Designing a helical minibinder for a putative dihydroxyacetone kinase regulator

The site on this putative dihydroxyacetone kinase regulator poses a mixed chemical problem. Its mostly helical surface presents methionines, leucines and aromatic rings close to amides and charges of both signs. A binder must cover the nonpolar patches without leaving polar groups cut off from water and unpaired. Our starting design has two helices joined by a loop.

Target sequence: MKYDLSKKMTIGASRTLHSLQNAMQSLLCKKSFEEIAVGELCEMAMLPRATFYNYFDDKYDLLEYCFMTVRDRLDSGYQDGGTCVQRMDTLMENCFDFLDENIEIVQAILKNNPPNLYLINQIRFYLLSNMSAVFQDNSDSHRFKVPRKMAANLYSQVILLILEWKYLDKEACSKTQAKEYLAQMVSGIDQK

Starting binder: MDEEEVAKVREALQQVDDNVQKVFESASSSGDGGSAPPPSRMARRLLKSLDRSLEEYIEQSNS

Predicted starting complex, target first:
Amino acid sequence: MKYDLSKKMTIGASRTLHSLQNAMQSLLCKKSFEEIAVGELCEMAMLPRATFYNYFDDKYDLLEYCFMTVRDRLDSGYQDGGTCVQRMDTLMENCFDFLDENIEIVQAILKNNPPNLYLINQIRFYLLSNMSAVFQDNSDSHRFKVPRKMAANLYSQVILLILEWKYLDKEACSKTQAKEYLAQMVSGIDQK
Amino acid sequence: MDEEEVAKVREALQQVDDNVQKVFESASSSGDGGSAPPPSRMARRLLKSLDRSLEEYIEQSNS
Repeated sequence: MKYDLSKKMTIGASRTLHSLQNAMQSLLCKKSFEEIAVGELCEMAMLPRATFYNYFDDKYDLLEYCFMTVRDRLDSGYQDGGTCVQRMDTLMENCFDFLDENIEIVQAILKNNPPNLYLINQIRFYLLSNMSAVFQDNSDSHRFKVPRKMAANLYSQVILLILEWKYLDKEACSKTQAKEYLAQMVSGIDQK
Repeated sequence: MDEEEVAKVREALQQVDDNVQKVFESASSSGDGGSAPPPSRMARRLLKSLDRSLEEYIEQSNS
């Protein structure tokens, strides 16, 4: 990403990034990511192209920024001291809550961005990467029949399957059912 | 490489694959009167991930 997010953000930078993020969300509701041009993003955000290129090299950089802001929302509210399994359960619940709170936008985006195109594939990649990071903490409160890194990948993949089953395949699945399905699916690796 | 350890890991991964299939079959049959089984795409993606994880584990054990 061209813009250094580790720096303290000015008020002007914050407004610009928020305007571009909103423009990306709005255009994704109307067309596929592939059809979006930087010019359209700039017009909707009411910004010059030069301003866009101060922050991002292209629309892919902006999309990555948008994922990071959603991730920050999903990561909020974790309880300290929980097991990695409890943290993964909480993360899945937060994903359900976020998607349900924004369901009309989510449905519009999914309608215009089918699962084999760039947006959904990139969301999968981002979710898998962030969920696997939950296991970075070497908590000893939970044991697995497989190496911890493998368990992390497996939990991430199963959670992604459940999310896709509910939101892409539009099958009925409550948060309670999702937790039950997750537990049943991964029970083969749990030593307890 | 410890063959017993690898076999235990392989068995655990196979159990997960079996459990995923059972859950999707049960949810489909008890649900909305016609939901299809999980797409083959999802099952194939999971299997590829499990195979990759096992290969990495074996390579790590051999080094």

All structures and outcomes here are model predictions, so experiments might show different effects on binding. Each trial is made on the incumbent, the best design so far, and compared with it. Substitutions are always in the binder, and every residue numbered above 100 belongs to the target.

1. Q: What does V16A/R45A, with one substitution in each helix, do? A: It is predicted to weaken binding. A16 still touches target L154, but with less nonpolar surface than valine offers. A45 gives up the arginine's salt bridge to target E164, along with its proximity to the like charge of target R124. Either truncation could be responsible, and neither is kept.

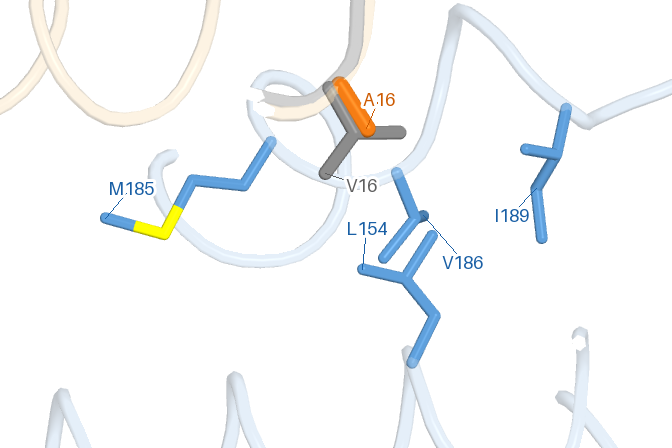
V16A is shown with target L154, M185, V186 and I189, with the old side chain in gray, the new one in orange and the target's residues in blue. These views use one predicted model apiece and draw its polar contacts as dashes; the description keeps to bonds found in a majority of the models.

2. Q: How does Q60E, near the end of helix 2, affect the design? A: Predicted affinity is essentially unchanged. Neither glutamine nor glutamate holds a lasting contact with the target, so the added charge seems to have nothing to work on. The starting design remains the incumbent.

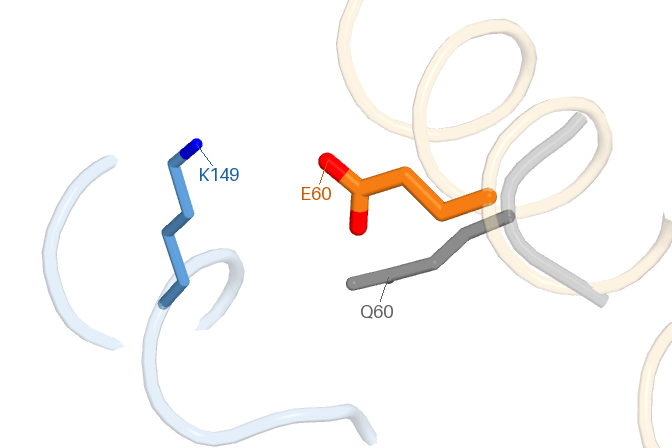
Q60E is shown with target K149.

3. Q: What follows from L13M/V23A/A36L, in helix 1 and the loop? A: The modelled interaction gets weaker. M13 meets target M150 as leucine did, and loop residue L36 loses only a marginal contact with target E171. The clearest change is at 23, where valine lies against target Y181, Q184 and M185 but alanine reaches only M185. That lost coverage is a plausible cause, though it is not tested alone. The set is dropped.

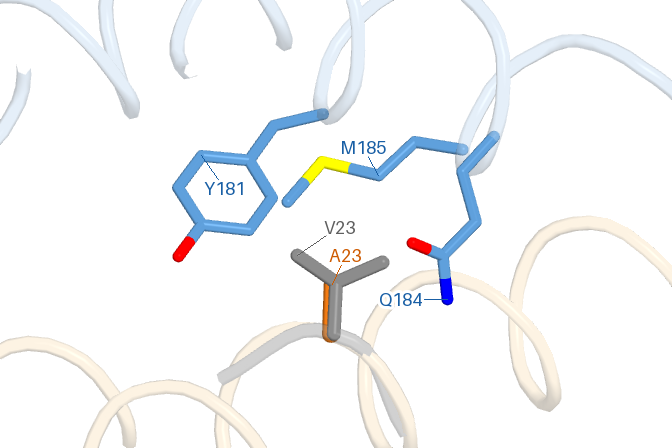
V23A is shown with target Y181, Q184 and M185.

4. Q: What about D32P/R45I/E55A, in the loop and helix 2? A: The combination is predicted to be tolerated, without a gain. P32 gives up a faint contact with target A172, and position 55 is clear of the target before and after. I45 loses the salt bridge to target E164, perhaps at little cost because it also removes a positive charge near target R124. The incumbent stands.

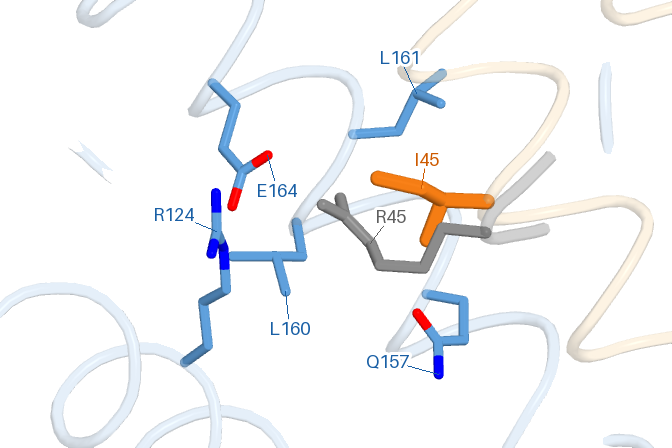
R45I is shown with target R124, Q157, L160, L161 and E164.

5. Q: How does the design respond to F24L/A27T in helix 1 together with P39G in helix 2? A: Modelled binding stays about level. F24 spans target L161, W165 and M185, whereas the smaller leucine retains only W165. T27 touches W165 as alanine did, and G39 just brushes target D169. The nonpolar patch may accept a smaller side chain, or the substitutions may offset one another. None is adopted here.

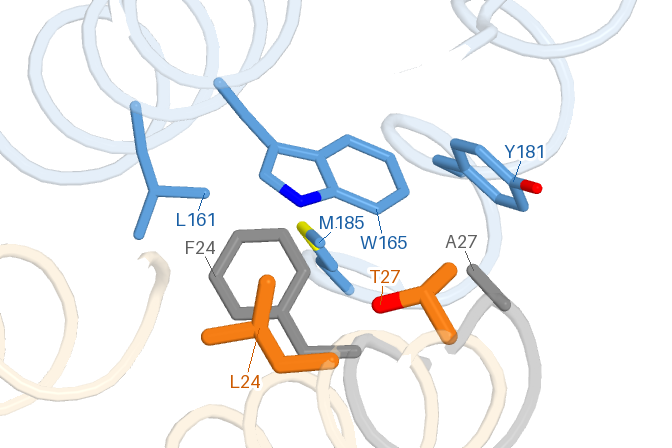
F24L and A27T are shown with target L161, W165, Y181 and M185.

6. Q: What happens with R45P alone, within helix 2? A: Predicted affinity hardly moves. The salt bridge to target E164 and the closeness to target R124 both disappear, and binder M42 loses touch with target L161. Proline usually disturbs a helix, yet no net cost shows. R45 thus looks dispensable in the starting design, which shifts suspicion in trial 1 toward V16A. The incumbent is unchanged.

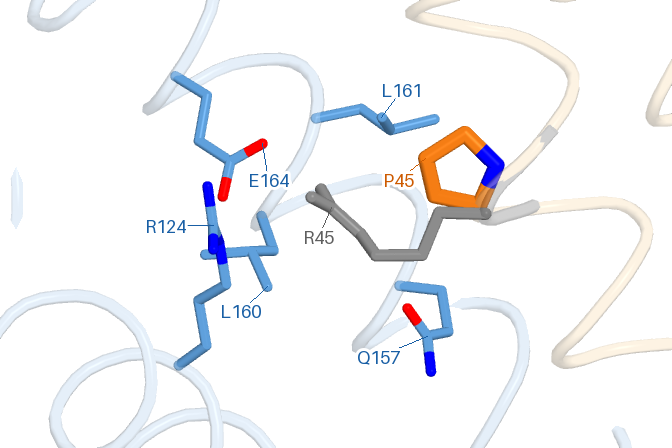
R45P is shown with target R124, Q157, L160, L161 and E164.

7. Q: What is the effect of A12H/N19F/S35R, in helix 1 and the loop? A: It is predicted to be severely damaging, and the binder can no longer be placed reliably. In the incumbent, A12 touches target K145 and S35 grazes target E171. N19 rests on target M185 and hydrogen-bonds to target S187 and the backbone of Q184. Phenylalanine cannot make those side-chain hydrogen bonds, which makes N19F a suspect, but all three substitutions add bulk and there are no trustworthy new contacts to inspect. All are discarded.

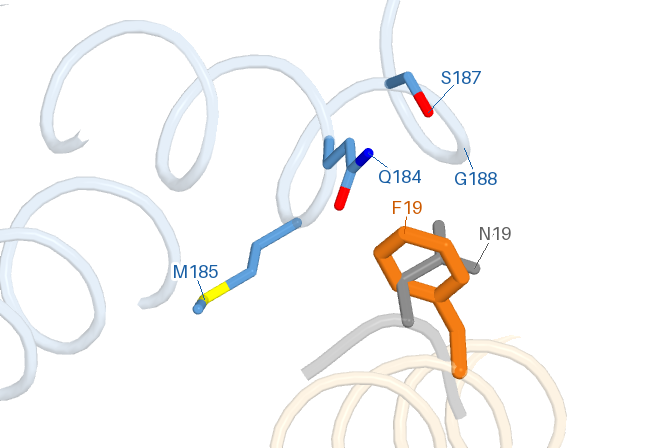
N19F is shown with target Q184, M185, S187 and G188.

8. Q: What does S49D, in the middle of helix 2, do? A: It leaves the modelled interaction much as it was. Aspartate sits against target Q157 and hydrogen-bonds to it, just as serine does. One short polar side chain apparently stands in for another, and the charge finds no new partner. The incumbent keeps S49.

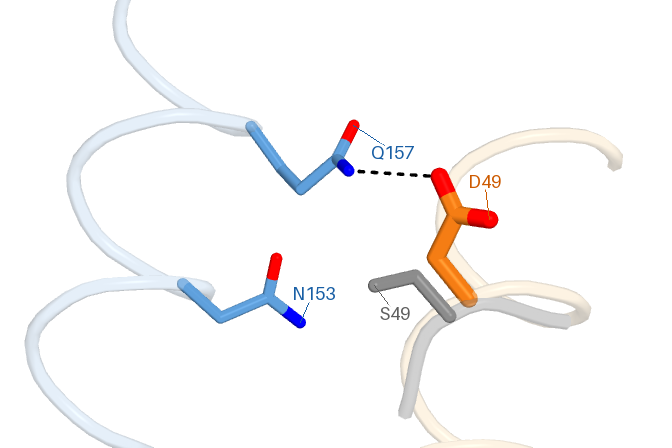
S49D is shown with target N153 and Q157.

9. Q: And S49R/L50F, at neighboring positions in helix 2? A: This pair is predicted to strengthen binding. R49 stays against target Q157 but trades the hydrogen bond for a salt bridge to target E164, despite coming near target R124. F50 keeps the leucine's contact with target L154 and extends to N153. Elsewhere, binder N19 adds hydrogen bonds to the target backbone at M185 and S187, and V20 reaches target L161, while L13 and Y57 lose target M150 and P147, respectively. Longer reach at 49 and a broader nonpolar face at 50 may both help, but their shares cannot be separated. This design becomes the incumbent.

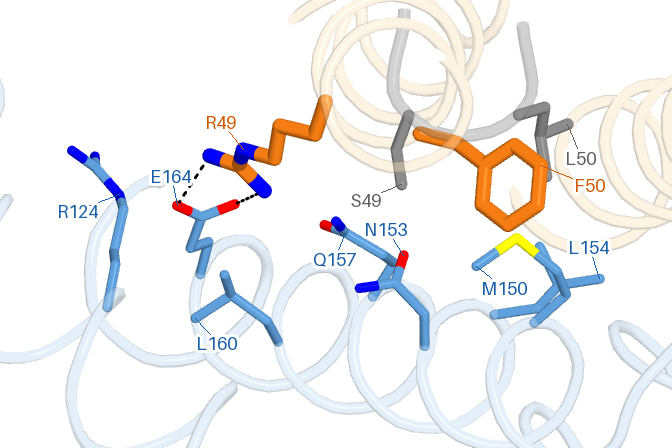
S49R and L50F are shown with target R124, N153, L154, Q157 and E164.

10. Q: What comes of P38K, at the start of helix 2? A: Predicted affinity decreases. Neither proline nor lysine engages the target steadily, so any effect is probably indirect. Binder N19 loses its hydrogen bond to the backbone of target M185, A36 leaves target E171 and R45 leaves target L161, although Y57 regains target P147. The incumbent retains P38.

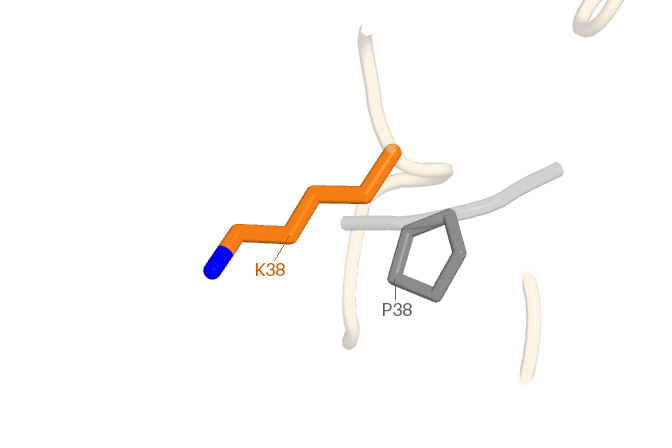
P38K is shown in close-up, with no target residue near enough to be drawn.

11. Q: How does F24L/A36V/Y57M, spread over both helices and the loop, fare? A: It is predicted to be tolerated, with no clear advantage. The binder shifts on the target, and this time L24 keeps the phenylalanine's contacts with target L161, W165 and M185. V36 loses target E171, while M57 exchanges target K149 for N153 and L154 and stays on M150. Binder L13 gains nonpolar contacts as N19 loses backbone hydrogen bonds, so the changes may cancel. Nothing is carried forward.

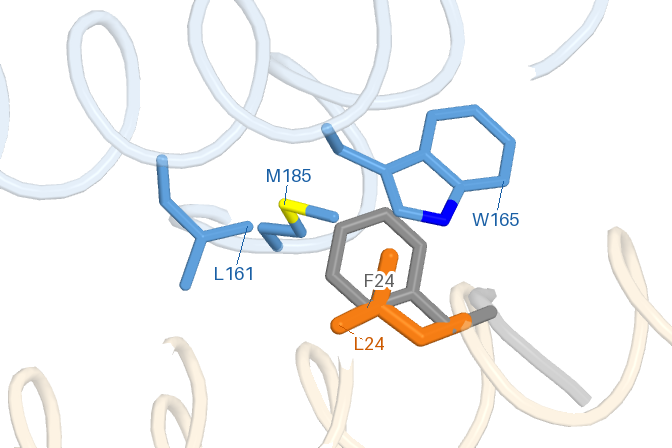
F24L is shown with target L161, W165 and M185.

12. Q: What does E3P/V23I do in helix 1? A: Binding is predicted to weaken. Position 3 stays away from the target, and I23 has the same partners as valine: target Y181, Q184 and M185. Nearby, however, binder V16 loses target L154, V20 loses target L161 and N19 loses its bond to the target S187 backbone, while some contacts form farther off. The extra carbon might nudge the helix out of place, though the proline could also matter. The pair is rejected.

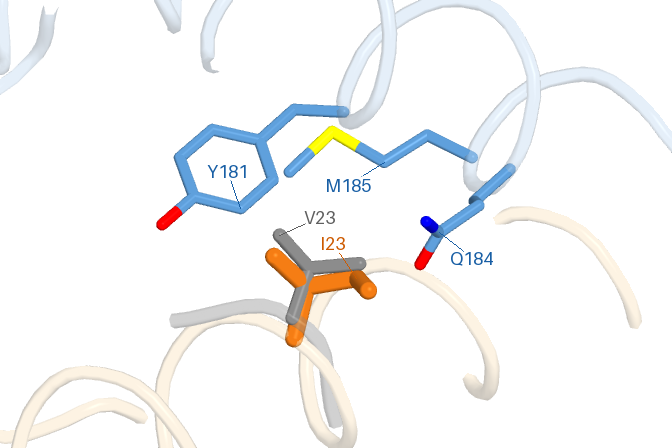
V23I is shown with target Y181, Q184 and M185.

13. Q: What results from L13Q/Q21A in helix 1 combined with P38K? A: The modelled interaction gets stronger. Q13 settles against target L154, which leucine only grazed, while positions 21 and 38 remain clear of the target. Binder F50 gains target Q157 and Y57 regains target P147, as V16 leaves L154 and A36 leaves target E171. The contacts do not fully explain the gain. Since P38K alone was unfavorable, L13Q, Q21A or the combination presumably makes the difference. All three enter the incumbent.

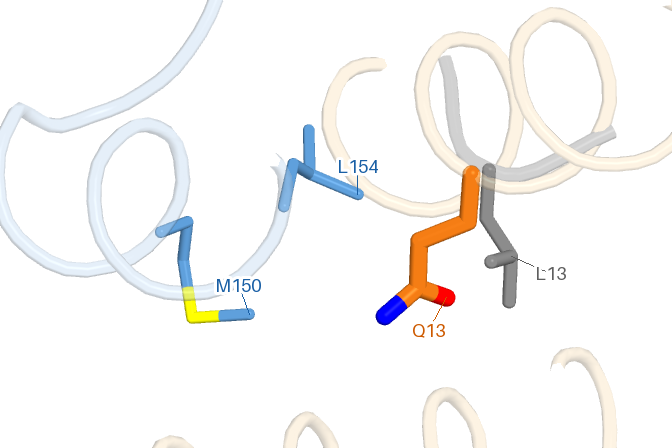
L13Q is shown with target M150 and L154.

14. Q: What does V23I/R45I, with an isoleucine in each helix, do? A: Predicted affinity decreases sharply, and no dependable binding arrangement emerges. In this incumbent, V23 lies against target Y181, Q184 and M185, while R45 has no persistent partner. R45I was part of a neutral set in trial 4, so V23I is the likelier cause, although the background has changed. Both are dropped.

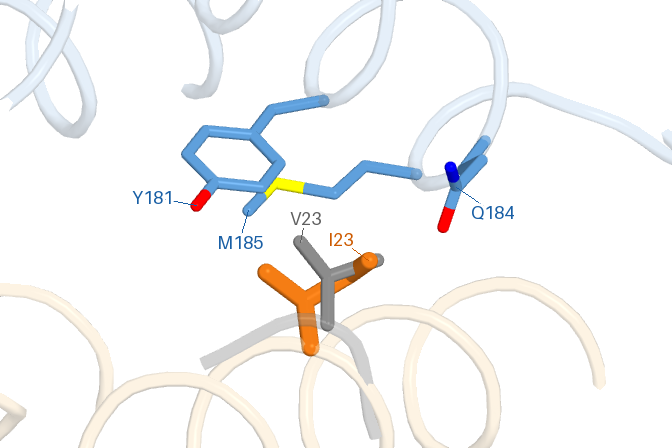
V23I is shown with target Y181, Q184 and M185.

15. Q: How does V23I/Q60E compare with the incumbent? A: The modelled interaction becomes far weaker. E60 now forms a salt bridge with target K149, and I23 retains target Y181, Q184 and M185, but neighboring binder F24 loses target L161. These modest changes do not account for so large a drop. Q60E was neutral in the starting design, which again casts suspicion on I23. A new salt bridge evidently does not guarantee a better design, and the incumbent stays.

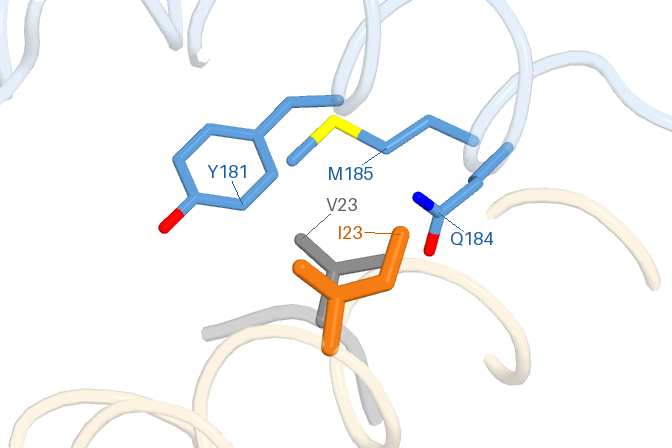
V23I is shown with target Y181, Q184 and M185.

16. Q: What about A12I/V23I, both in helix 1? A: The pair is predicted to be highly damaging, leaving the binder's position uncertain. In the incumbent, A12 lightly contacts target V146, L154 and I189, and V23 occupies its usual site on target Y181, Q184 and M185. Added bulk at either position could crowd the interface, but that cannot be checked without a reliable structure. Neither substitution is kept.

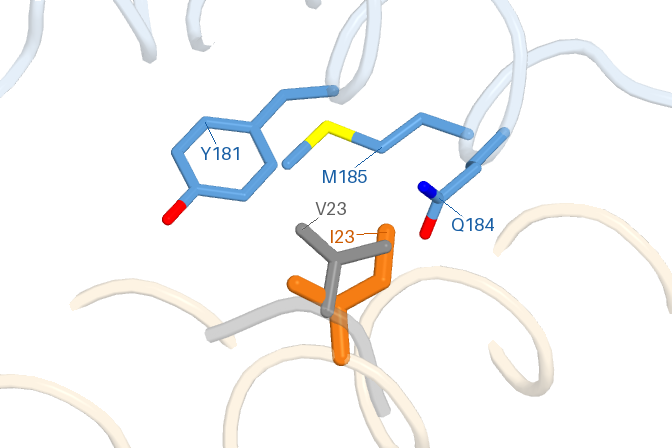
V23I is shown with target Y181, Q184 and M185.

17. Q: What does P39G alone, early in helix 2, do? A: It is predicted to be advantageous. Neither proline nor glycine holds onto the target, but adjacent binder K38 now lies against target W165 and forms a salt bridge with target E171. Binder F24 gains target I162, while P37 leaves target D169. Glycine's flexibility may let the lysine reach its partners. That would fit trial 5, where a set containing P39G brought no gain with proline still at 38. P39G joins the incumbent.

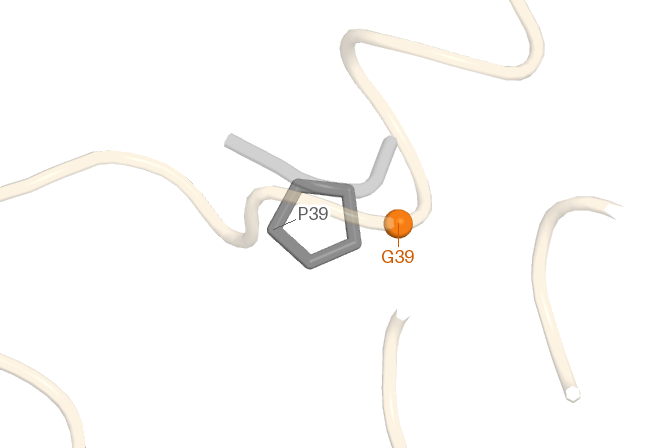
P39G is shown in close-up, with no target residue near enough to be drawn.

The best design overall carries L13Q/Q21A/P38K/P39G/S49R/L50F. It is predicted to bind far more strongly than the starting design, and its interface is modelled with confidence.

Final binder: MDEEEVAKVREAQQQVDDNVAKVFESASSSGDGGSAPKGSRMARRLLKRFDRSLEEYIEQSNS

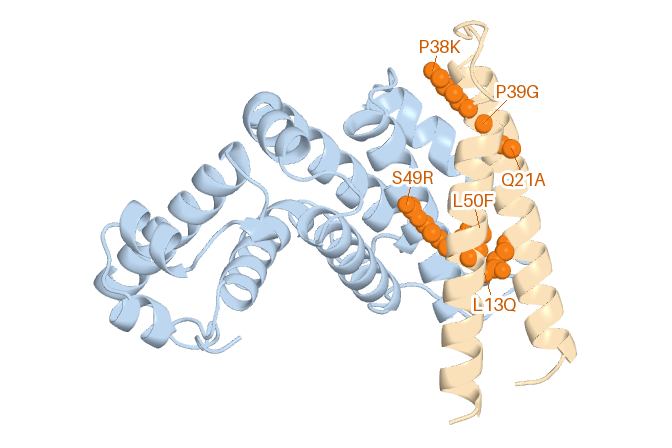
The whole final complex is shown with the target in pale blue, the binder in pale orange and the side chains that differ from the start as orange spheres.

What does this target want from a binder? The predictions favor a nonpolar center, with binder V20, V23, F24, M42 and L46 covering the region of target L161, W165, Y181 and M185. Valine looks best suited to 23: every design with alanine or isoleucine there fares worse, though neither is tried alone. Position 24 appears more forgiving, accepting leucine as well as phenylalanine. Along helix 2, the favored pairing is a long, positive R49 reaching target E164 and an aromatic F50 against target L154 and Q157.

Around that center, the predictions favor an amide at binder 19 to hydrogen-bond with the target backbone at Q184, M185 and S187. Binder S53 bonds to target N153 and Q157, and V9 and Y57 cover target M150, but 9 and 53 are never varied. Q13 on target L154 arrives as part of a favorable set. K38 reaches target W165 and E171 once G39 is beside it. R45 pairs with target E164 and D169 in the final design, although it was replaceable at the start.

The predictions argue against resizing V23, and more tentatively against shrinking V16 or adding bulk at 12 and 19. They also give no support to an acidic side chain at 49 or 60, even when it finds a partner on the target.